A nanobody against a bacterial antibiotic biosynthesis monooxygenase

The target, an antibiotic biosynthesis monooxygenase from Pseudomonadota: MPTTPTIARIWRGRTRRDIADAYEPYLRAEGIPPLEKTALGVQLLREDRDTETWFTTISYWADMQAMTAFTKGEPTKVHHLDRDAEFLIELPERIEIHRILVDRRGLR

The starting binder, a nanobody of 116 residues: EVQLVESGGGLVQAGGSLRLFCAASGFTVSDGLIAWLRQAPGKRREWVALILTDGFTVYADSVKDRFTISRDNAKNTVSLQMNSLKPEDTAIYFCARLKRGEPMLWGQGTQVTVSS

Here is the predicted structure of the unmutated complex.
């Protein structure tokens, strides 16, 4: 079976907490489908803090070549959604790219 | 000095309508995201509707198809038309501006009370 991911691509963004519930459907509708077409897996995570809400998108890739093909040769560059500049407190400038050392999801 | 001032609140019977206004001074209403939020007694503040600088609008599910947010650049205001009002719409309504790199700007709020 298949392709075991070796690369995690991580985007993080933050909104003010009062409008996080407006941003989440936008991020879900616009940001996730392009990743779902090409990544081995996608997770969207949310953490509510006192005044801010943090969103994290993790996409999983077979290797650096597959992920670089998705990014059209610019693997660390952030591809902002059209309206991110209005929702996000600040625009992230770089994407985190991690080699996956251990992947044992689904335990129990 | 930048300010937002809400107006148009009041008492209305269920099924009725109200129009709220948010007047901006010291900045242009199209310079940032303008949101309407509300807070009912004992509940957390929740967003209701918002309008982005390009005019794109988003509504909370609870008010969709009943409320309409609009922007009037000539008058420098944002309005919230509220139709088919229900008792659960009773709250203090606030407008706010969100602009990246600046603190969130709040109005003082206007009371809306919907009687059954």
């Amino acid at each position: 079976m298949p392709t075991t991911p070796t690369i995690a691509r991580i985007w993080r963004g933050r909104t003010r907490r009062d409008i996080a519930d407006a941003y989440e459907p936008y991020l879900r509708a616009e940001g996730i489908p392009p990743l779902e077409k090409t990544a081995l897996g996608v997770q969207l995570l949310r953490e509510d803090r006192d005044t801010e809400t943090w969103f994290t998108t993790i996409s999983y890739w077979a290797d650096m070549q597959a992920m670089t093909a998705f990014t059209k040769g610019e693997p660390t560059k952030v591809h902002h959604l059209d309206r991110d500049a209005e929702f996000l407190i600040e625009l992230p400038e770089r994407i985190e790219i991690h080699r996956i050392l251990v992947d044992r999801r689904g335990l129990r | 000095e930048v300010q937002l001032v809400e107006s148009g609140g009041g008492l209305v019977q269920a099924g009725g309508s109200l129009r709220l206004f948010c007047a901006a001074s010291g900045f242009t209403v199209s310079d940032g995201l303008i949101a309407w939020l509300r807070q009912a007694p004992g509940k957390r503040r929740e967003w209701v509707a918002l309008i982005l600088t390009d005019g794109f609008t988003v509504y909370a599910d609870s008010v969709k198809d009943r409320f309409t947010i609009s922007r009037d650049n000539a008058k420098n205001t944002v309005s919230l038309q509220m139709n088919s009002l229900k008792p659960e719409d009773t709250a203090i309504y606030f407008c706010a501006r969100l602009k990246r790199g600046e603190p969130m700007l709040w109005g003082q709020g206007t009371q809306v009370t919907v009687s059954s």

The site spanned two stretches of the target, R16 to A22 and R83 to L91, mixing charged side chains with greasy ones such as I19 and F87. The binder's CDR2 lay against target R83, E86 and F87, its CDR3 reached R16, I19, A85 and I89 to L91, and its framework covered D18, D21 and A22. Residues are numbered sequentially along each chain, not by an antibody scheme. Every structure and binding outcome here came from prediction, and none was measured.

Design 1. The first swap was L52->R, in the binder's CDR2, where leucine had rested against target R83, E86 and F87. It seemed to hurt predicted binding badly. The model found no dependable placement for this variant. Arginine might have paired with E86, but it also brought a long, positive side chain toward R83, and crowding or repulsion may have prevailed.

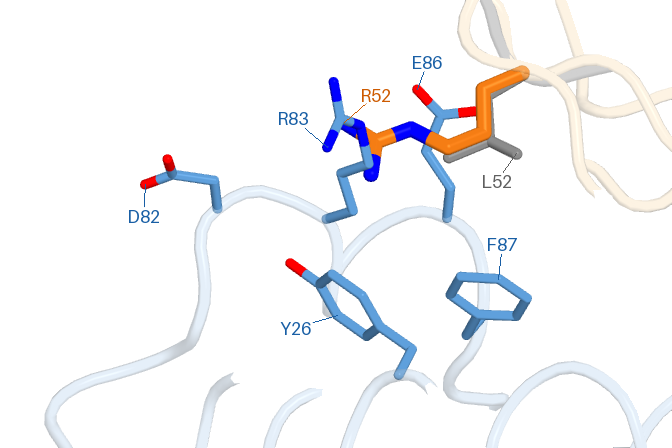
L52->R laid onto the earlier design's pose near target R83, E86 and F87, with the old side chain gray, the new one orange and target residues blue. Each close-up shows one of several predicted models, with close polar atoms joined by dashes; the discussion ignores those that don't recur across predictions.

Design 2. Binder swaps L50->V, L52->K and R100->K came together. Both leucines had touched target F87, while R100, in CDR3, had hydrogen-bonded to the backbone of A85 and lain along I89, E90 and L91. It seemed from the prediction that this variant bound far less strongly than the starting design. Its position on the target was uncertain. A positive charge at 52 again accompanied a loss, though either other swap could have contributed.

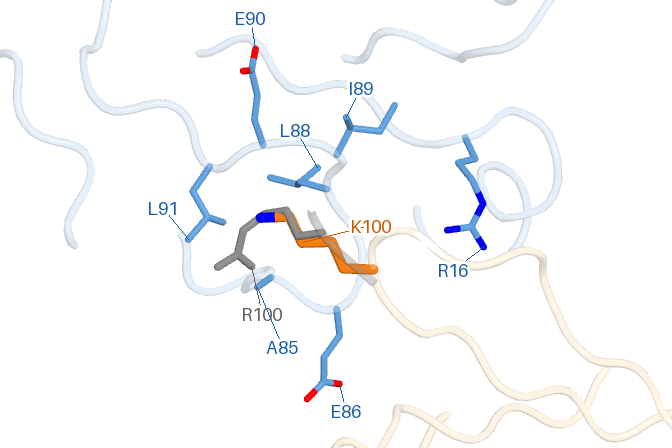
R100->K, with target A85, E86, I89, E90 and L91.

Design 3. L50->Y alone replaced a CDR2 leucine that sat against target F87. On this prediction, the swap would make binding much weaker. No clear binding arrangement emerged. An aromatic ring beside a phenylalanine can be attractive, but tyrosine is broader and stiffer than leucine, and its ring and hydroxyl perhaps could not be accommodated.

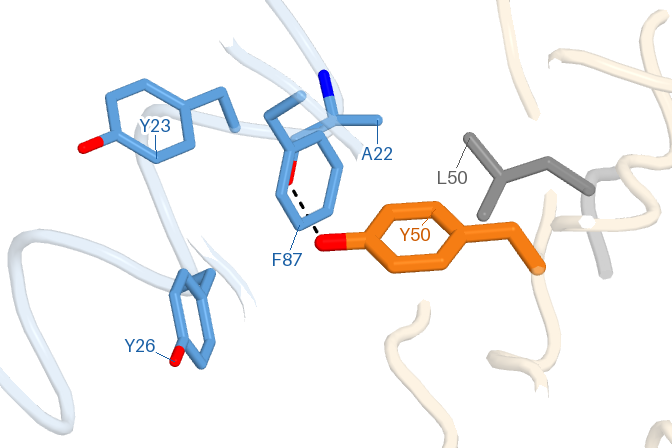
L50->Y, with target A22, Y23, Y26 and F87.

Design 4. This design combined V29->S, L52->G and D54->G. Binder V29, in CDR1, had made no lasting target contact. L52 had touched target R83, E86 and F87, and D54 had formed a salt bridge with R83 while sitting near the like charge of E86. The computed effect on binding was favorable, and this became the working design. The glycines only grazed E86, but binder L33 now reached E86, and binder F56 reached both E86 and F87. Trimming the loop may have let these neighbors settle in and eased repulsion from E86, although this design could not apportion the credit.

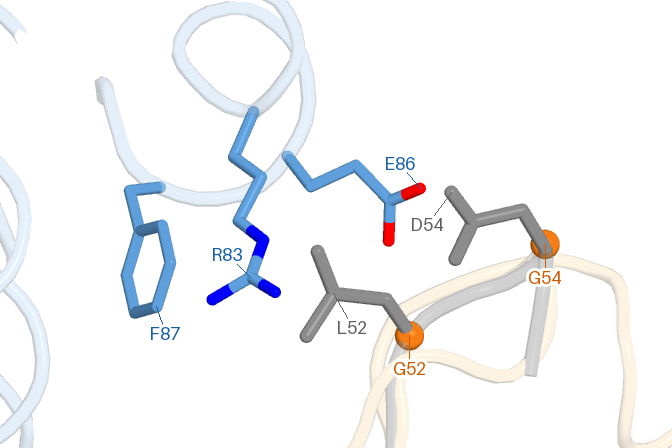
L52->G and D54->G, with target R83, E86 and F87.

Design 5. Next came T53->H, L98->Y and M104->E. Binder T53 had held target E86 through backbone and side-chain hydrogen bonds. In CDR3, L98 had touched target R16 and I19, and M104 had touched R16. With these swaps in place, the modelled binder plausibly bound much worse. It could not be placed reliably. Histidine may have disrupted the hold on E86, tyrosine added bulk, and glutamate may have been repelled by target D18, but these possibilities were not separated.

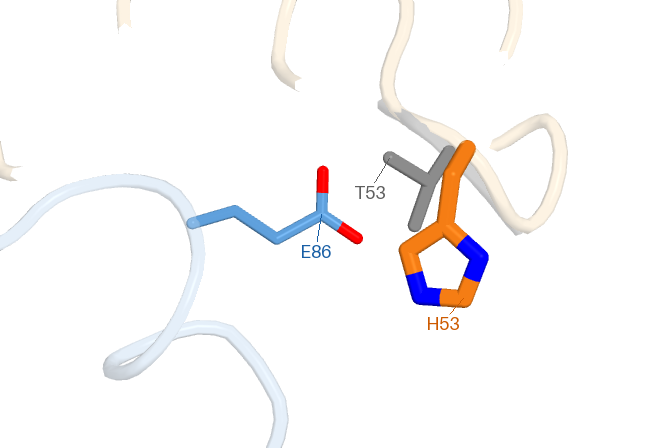
T53->H laid onto the earlier design's pose, with target E86.

Design 6. L98->N put a small amide where the binder's leucine had leaned on target R16 and I19. The swap seemed to help predicted binding, and it joined the working design. Asparagine kept the contact with I19 and added a hydrogen bond to the backbone of target E86, while binder L50 gained contact with A22. The likely lesson was that this spot offered a polar backbone partner that leucine could not use.

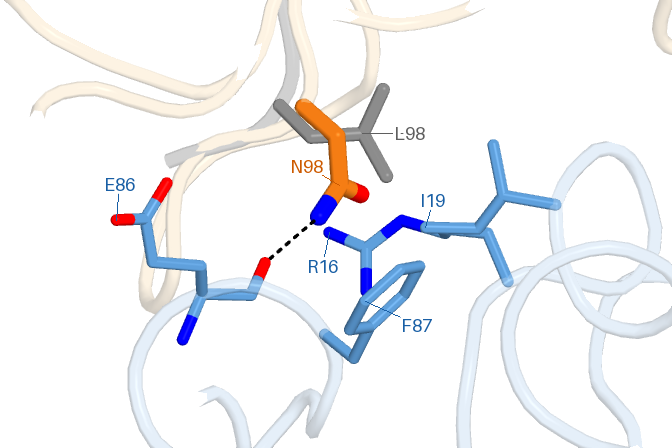
L98->N, with target R16, I19, E86 and F87.

Design 7. G52->L and N98->L restored the original leucines, alongside V58->A in CDR2. Binder G52 had only brushed target E86, V58 had brushed A22 and R83, and N98 had touched I19 and bonded to the E86 backbone. The variant was predicted to bind far less strongly than the working design. The model settled on no trustworthy pose. Leucine at 98 could not make asparagine's hydrogen bond, which probably mattered, but the other swaps may have shared the cost.

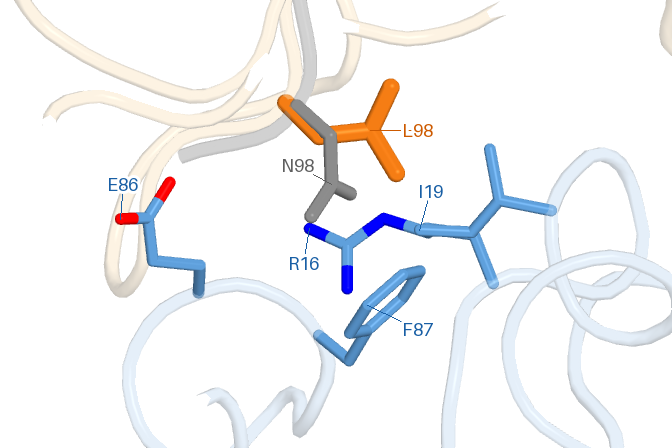
N98->L laid onto the earlier design's pose, with target R16, I19, E86 and F87.

Design 8. The swaps were L50->M, N98->F and P103->S. Binder L50 had nestled against target A22 and F87, N98 had linked I19 and the E86 backbone, and P103, in CDR3, had lightly touched R16. On this prediction, the combination would make binding much weaker. The binder's orientation was left unresolved. Phenylalanine offered bulk and no hydrogen-bond donor, and losing proline may have loosened the loop, though no single swap could be blamed.

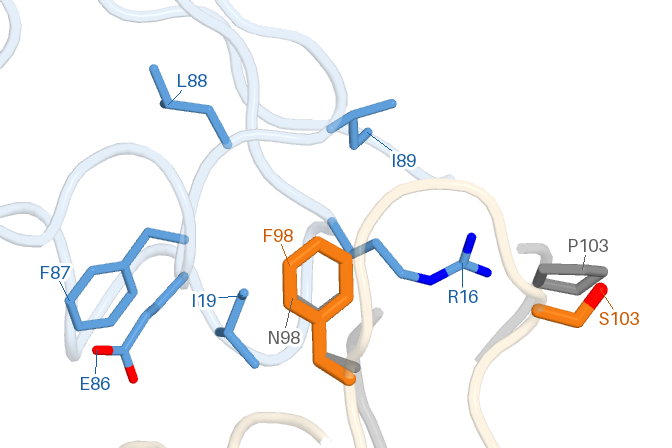
N98->F and P103->S, with target R16, I19, E86 and F87.

Design 9. G52->L was now made alone, at the binder glycine that skimmed target E86. Its computed effect on binding was unfavorable. Leucine recovered its contacts with R83, E86 and F87, and binder N98 picked up a hydrogen bond to R16. However, binder L33 lost E86, and F56 lost both E86 and F87. This isolated a benefit of glycine at 52, and suggested that a large side chain there kept its neighbors from the target.

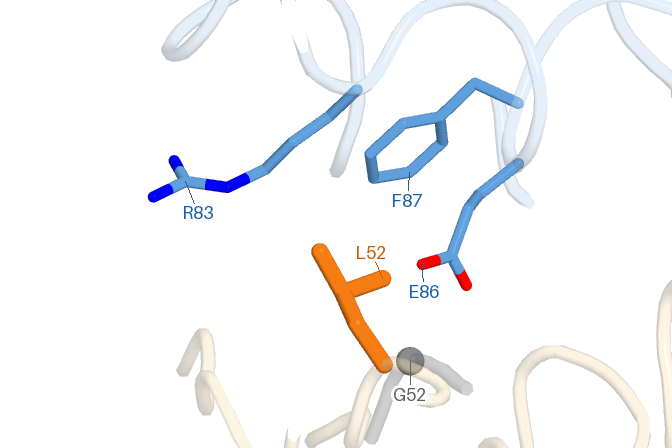
G52->L, with target R83, E86 and F87.

Design 10. This design joined A35->T, L50->F and P103->E. Binder A35, in CDR1, had just reached target I19, L50 had lain against A22 and F87, and P103 had grazed R16. With these in place, the modelled binder plausibly bound far worse. Phenylalanine kept leucine's partners, and glutamate formed no salt bridge with R16. Threonine drifted from I19, binder M104 lost its contact with D18, and N98 gained a bond to R16. These modest shifts did not explain so large a drop.

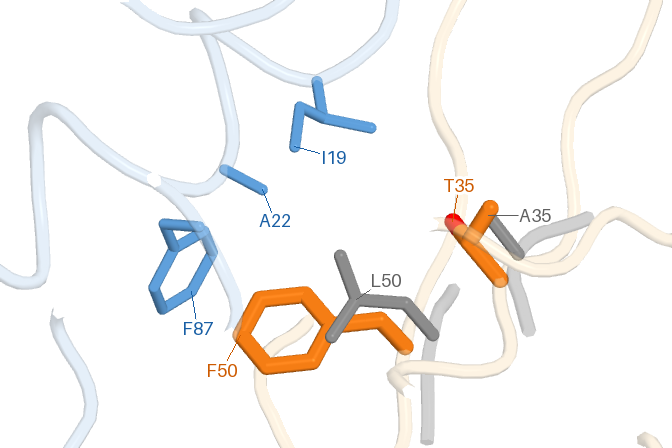
L50->F and A35->T, with target I19, A22 and F87.

Design 11. E102->Q removed a negative charge from a binder CDR3 residue whose backbone hydrogen-bonded to target R16. It seemed not to matter for predicted binding, and the working design kept glutamate. The backbone bond survived, and binder N98 again bonded to R16. Since residue 102 held the target through its main chain, its charge was probably dispensable.

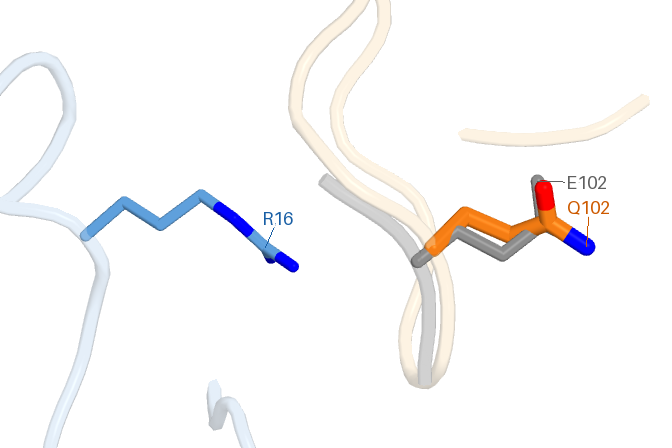
E102->Q, with target R16.

Design 12. M104->I exchanged one hydrophobic residue for another, where the binder's methionine had stretched across target R16 and D18. It seemed from the model that this variant bound less strongly than the working design. Isoleucine still touched R16 but no longer D18. Being shorter and branched near the backbone, it probably lacked methionine's flexible reach.

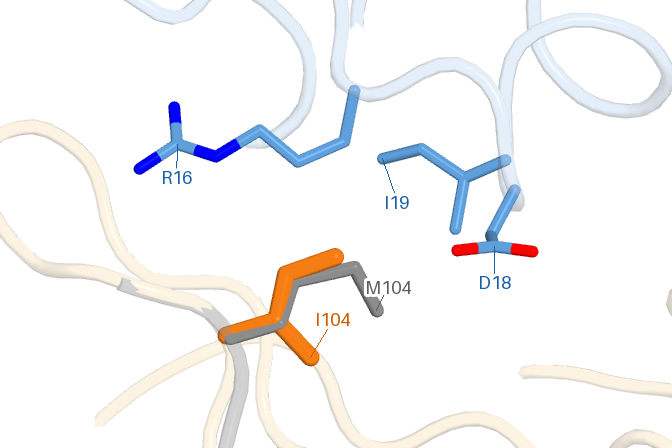
M104->I, with target R16, D18 and I19.

Design 13. S29->V returned the binder's original valine to CDR1, where serine had made no persistent target contact. On this prediction, the swap would make binding essentially no different, and serine stayed. Valine also remained clear of the target. The gain in design 4 therefore probably came from its CDR2 swaps.

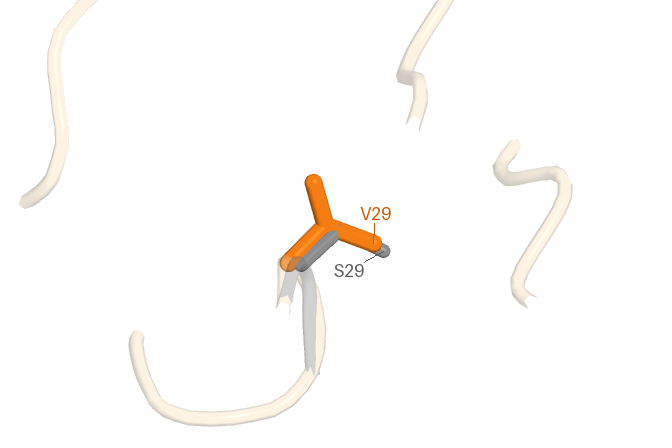
S29->V, with no target residue near enough to be drawn.

Design 14. L33->G, T53->D and F56->N altered the binder residues surrounding target E86. L33 had touched E86 and F87, T53 had hydrogen-bonded to E86, and F56 had covered R83, E86 and F87. The computed effect on binding was strongly unfavorable. No convincing complex was obtained. The swaps stripped away hydrophobic cover and put a negative charge beside E86, and either change might have been costly.

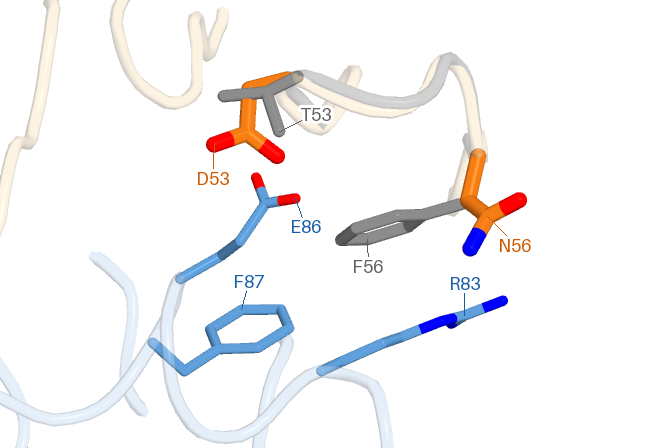
F56->N and T53->D laid onto the earlier design's pose, with target R83, E86 and F87.

Design 15. T53->S was combined with P103->E and M104->I. Binder T53 had both bonded to and pressed against target E86, P103 had brushed R16, and M104 had spanned R16 and D18. With these swaps, the modelled binder plausibly bound much worse. Serine kept the hydrogen bonds but lost the snug contact, glutamate only grazed R16, and isoleucine again missed D18. The drop exceeded that of M104->I alone, suggesting that threonine's methyl group, the proline, or both also mattered.

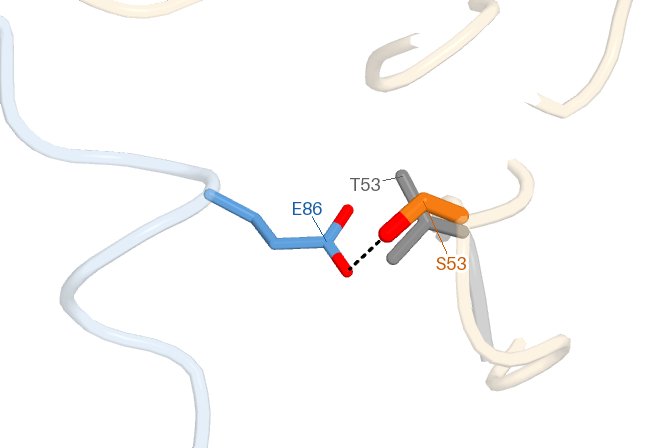
T53->S, with target E86.

Design 16. R100->K kept the positive charge at a binder position that had bonded to the backbone of target A85 and rested on A85, I89, E90 and L91. The swap seemed to hurt predicted binding. Lysine still lay along I89 to L91 but lost A85 altogether. Binder L50 lost A22 and M104 lost D18, and a new bond from N98 to R16 did not compensate. Arginine's longer reach and flat guanidinium group probably supplied a hold that charge alone could not.

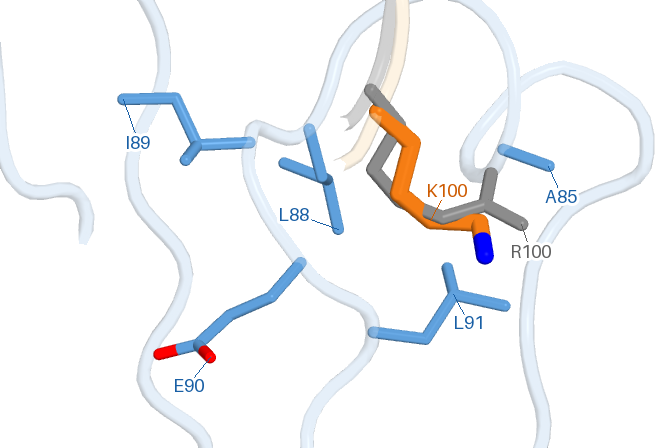
R100->K, with target A85, I89, E90 and L91.

The best overall was design 6, carrying V29->S, L52->G, D54->G and L98->N. It was predicted to bind far better than the starting nanobody, although the model was only moderately sure of its interface.

Its sequence: EVQLVESGGGLVQAGGSLRLFCAASGFTSSDGLIAWLRQAPGKRREWVALIGTGGFTVYADSVKDRFTISRDNAKNTVSLQMNSLKPEDTAIYFCARNKRGEPMLWGQGTQVTVSS

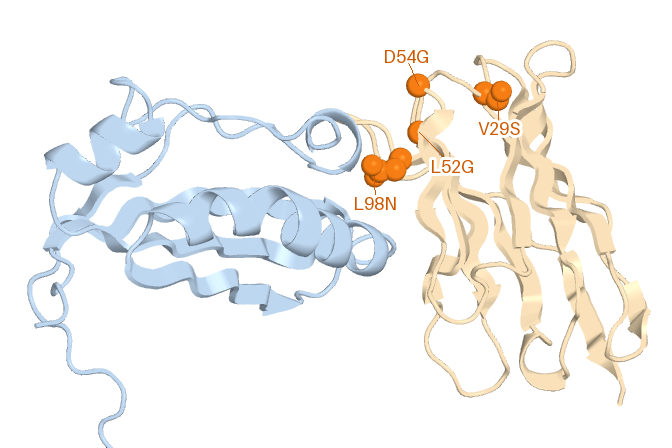
The whole final complex, with the target pale blue, the binder pale orange and the side chains that differ from the start shown as orange spheres.

What the predictions favored was a close fit around target E86 and F87. On the binder, that meant hydrophobic cover from L33, L50 and F56, hydrogen bonds from T53, and glycine at 52 to leave room. Glycine at 54 came with the gain but was never tested alone. In CDR3, the predictions favored a small amide at 98 for the E86 backbone, arginine at 100 for the A85 backbone, and flexible methionine at 104 across R16 and D18. Framework L37, R45 and W106 met target D18, R45 through a salt bridge, and W47 covered D21 and A22, but none of these was varied. Positions 29 and 102 tolerated the alternatives tried.

The predictions argued against large or positive side chains at 52, aromatic rings at 50, and even the conservative swaps to lysine at 100 and isoleucine at 104. Aromatics at 98 and replacements for T53 or P103 also fared poorly, though only in combination with other swaps.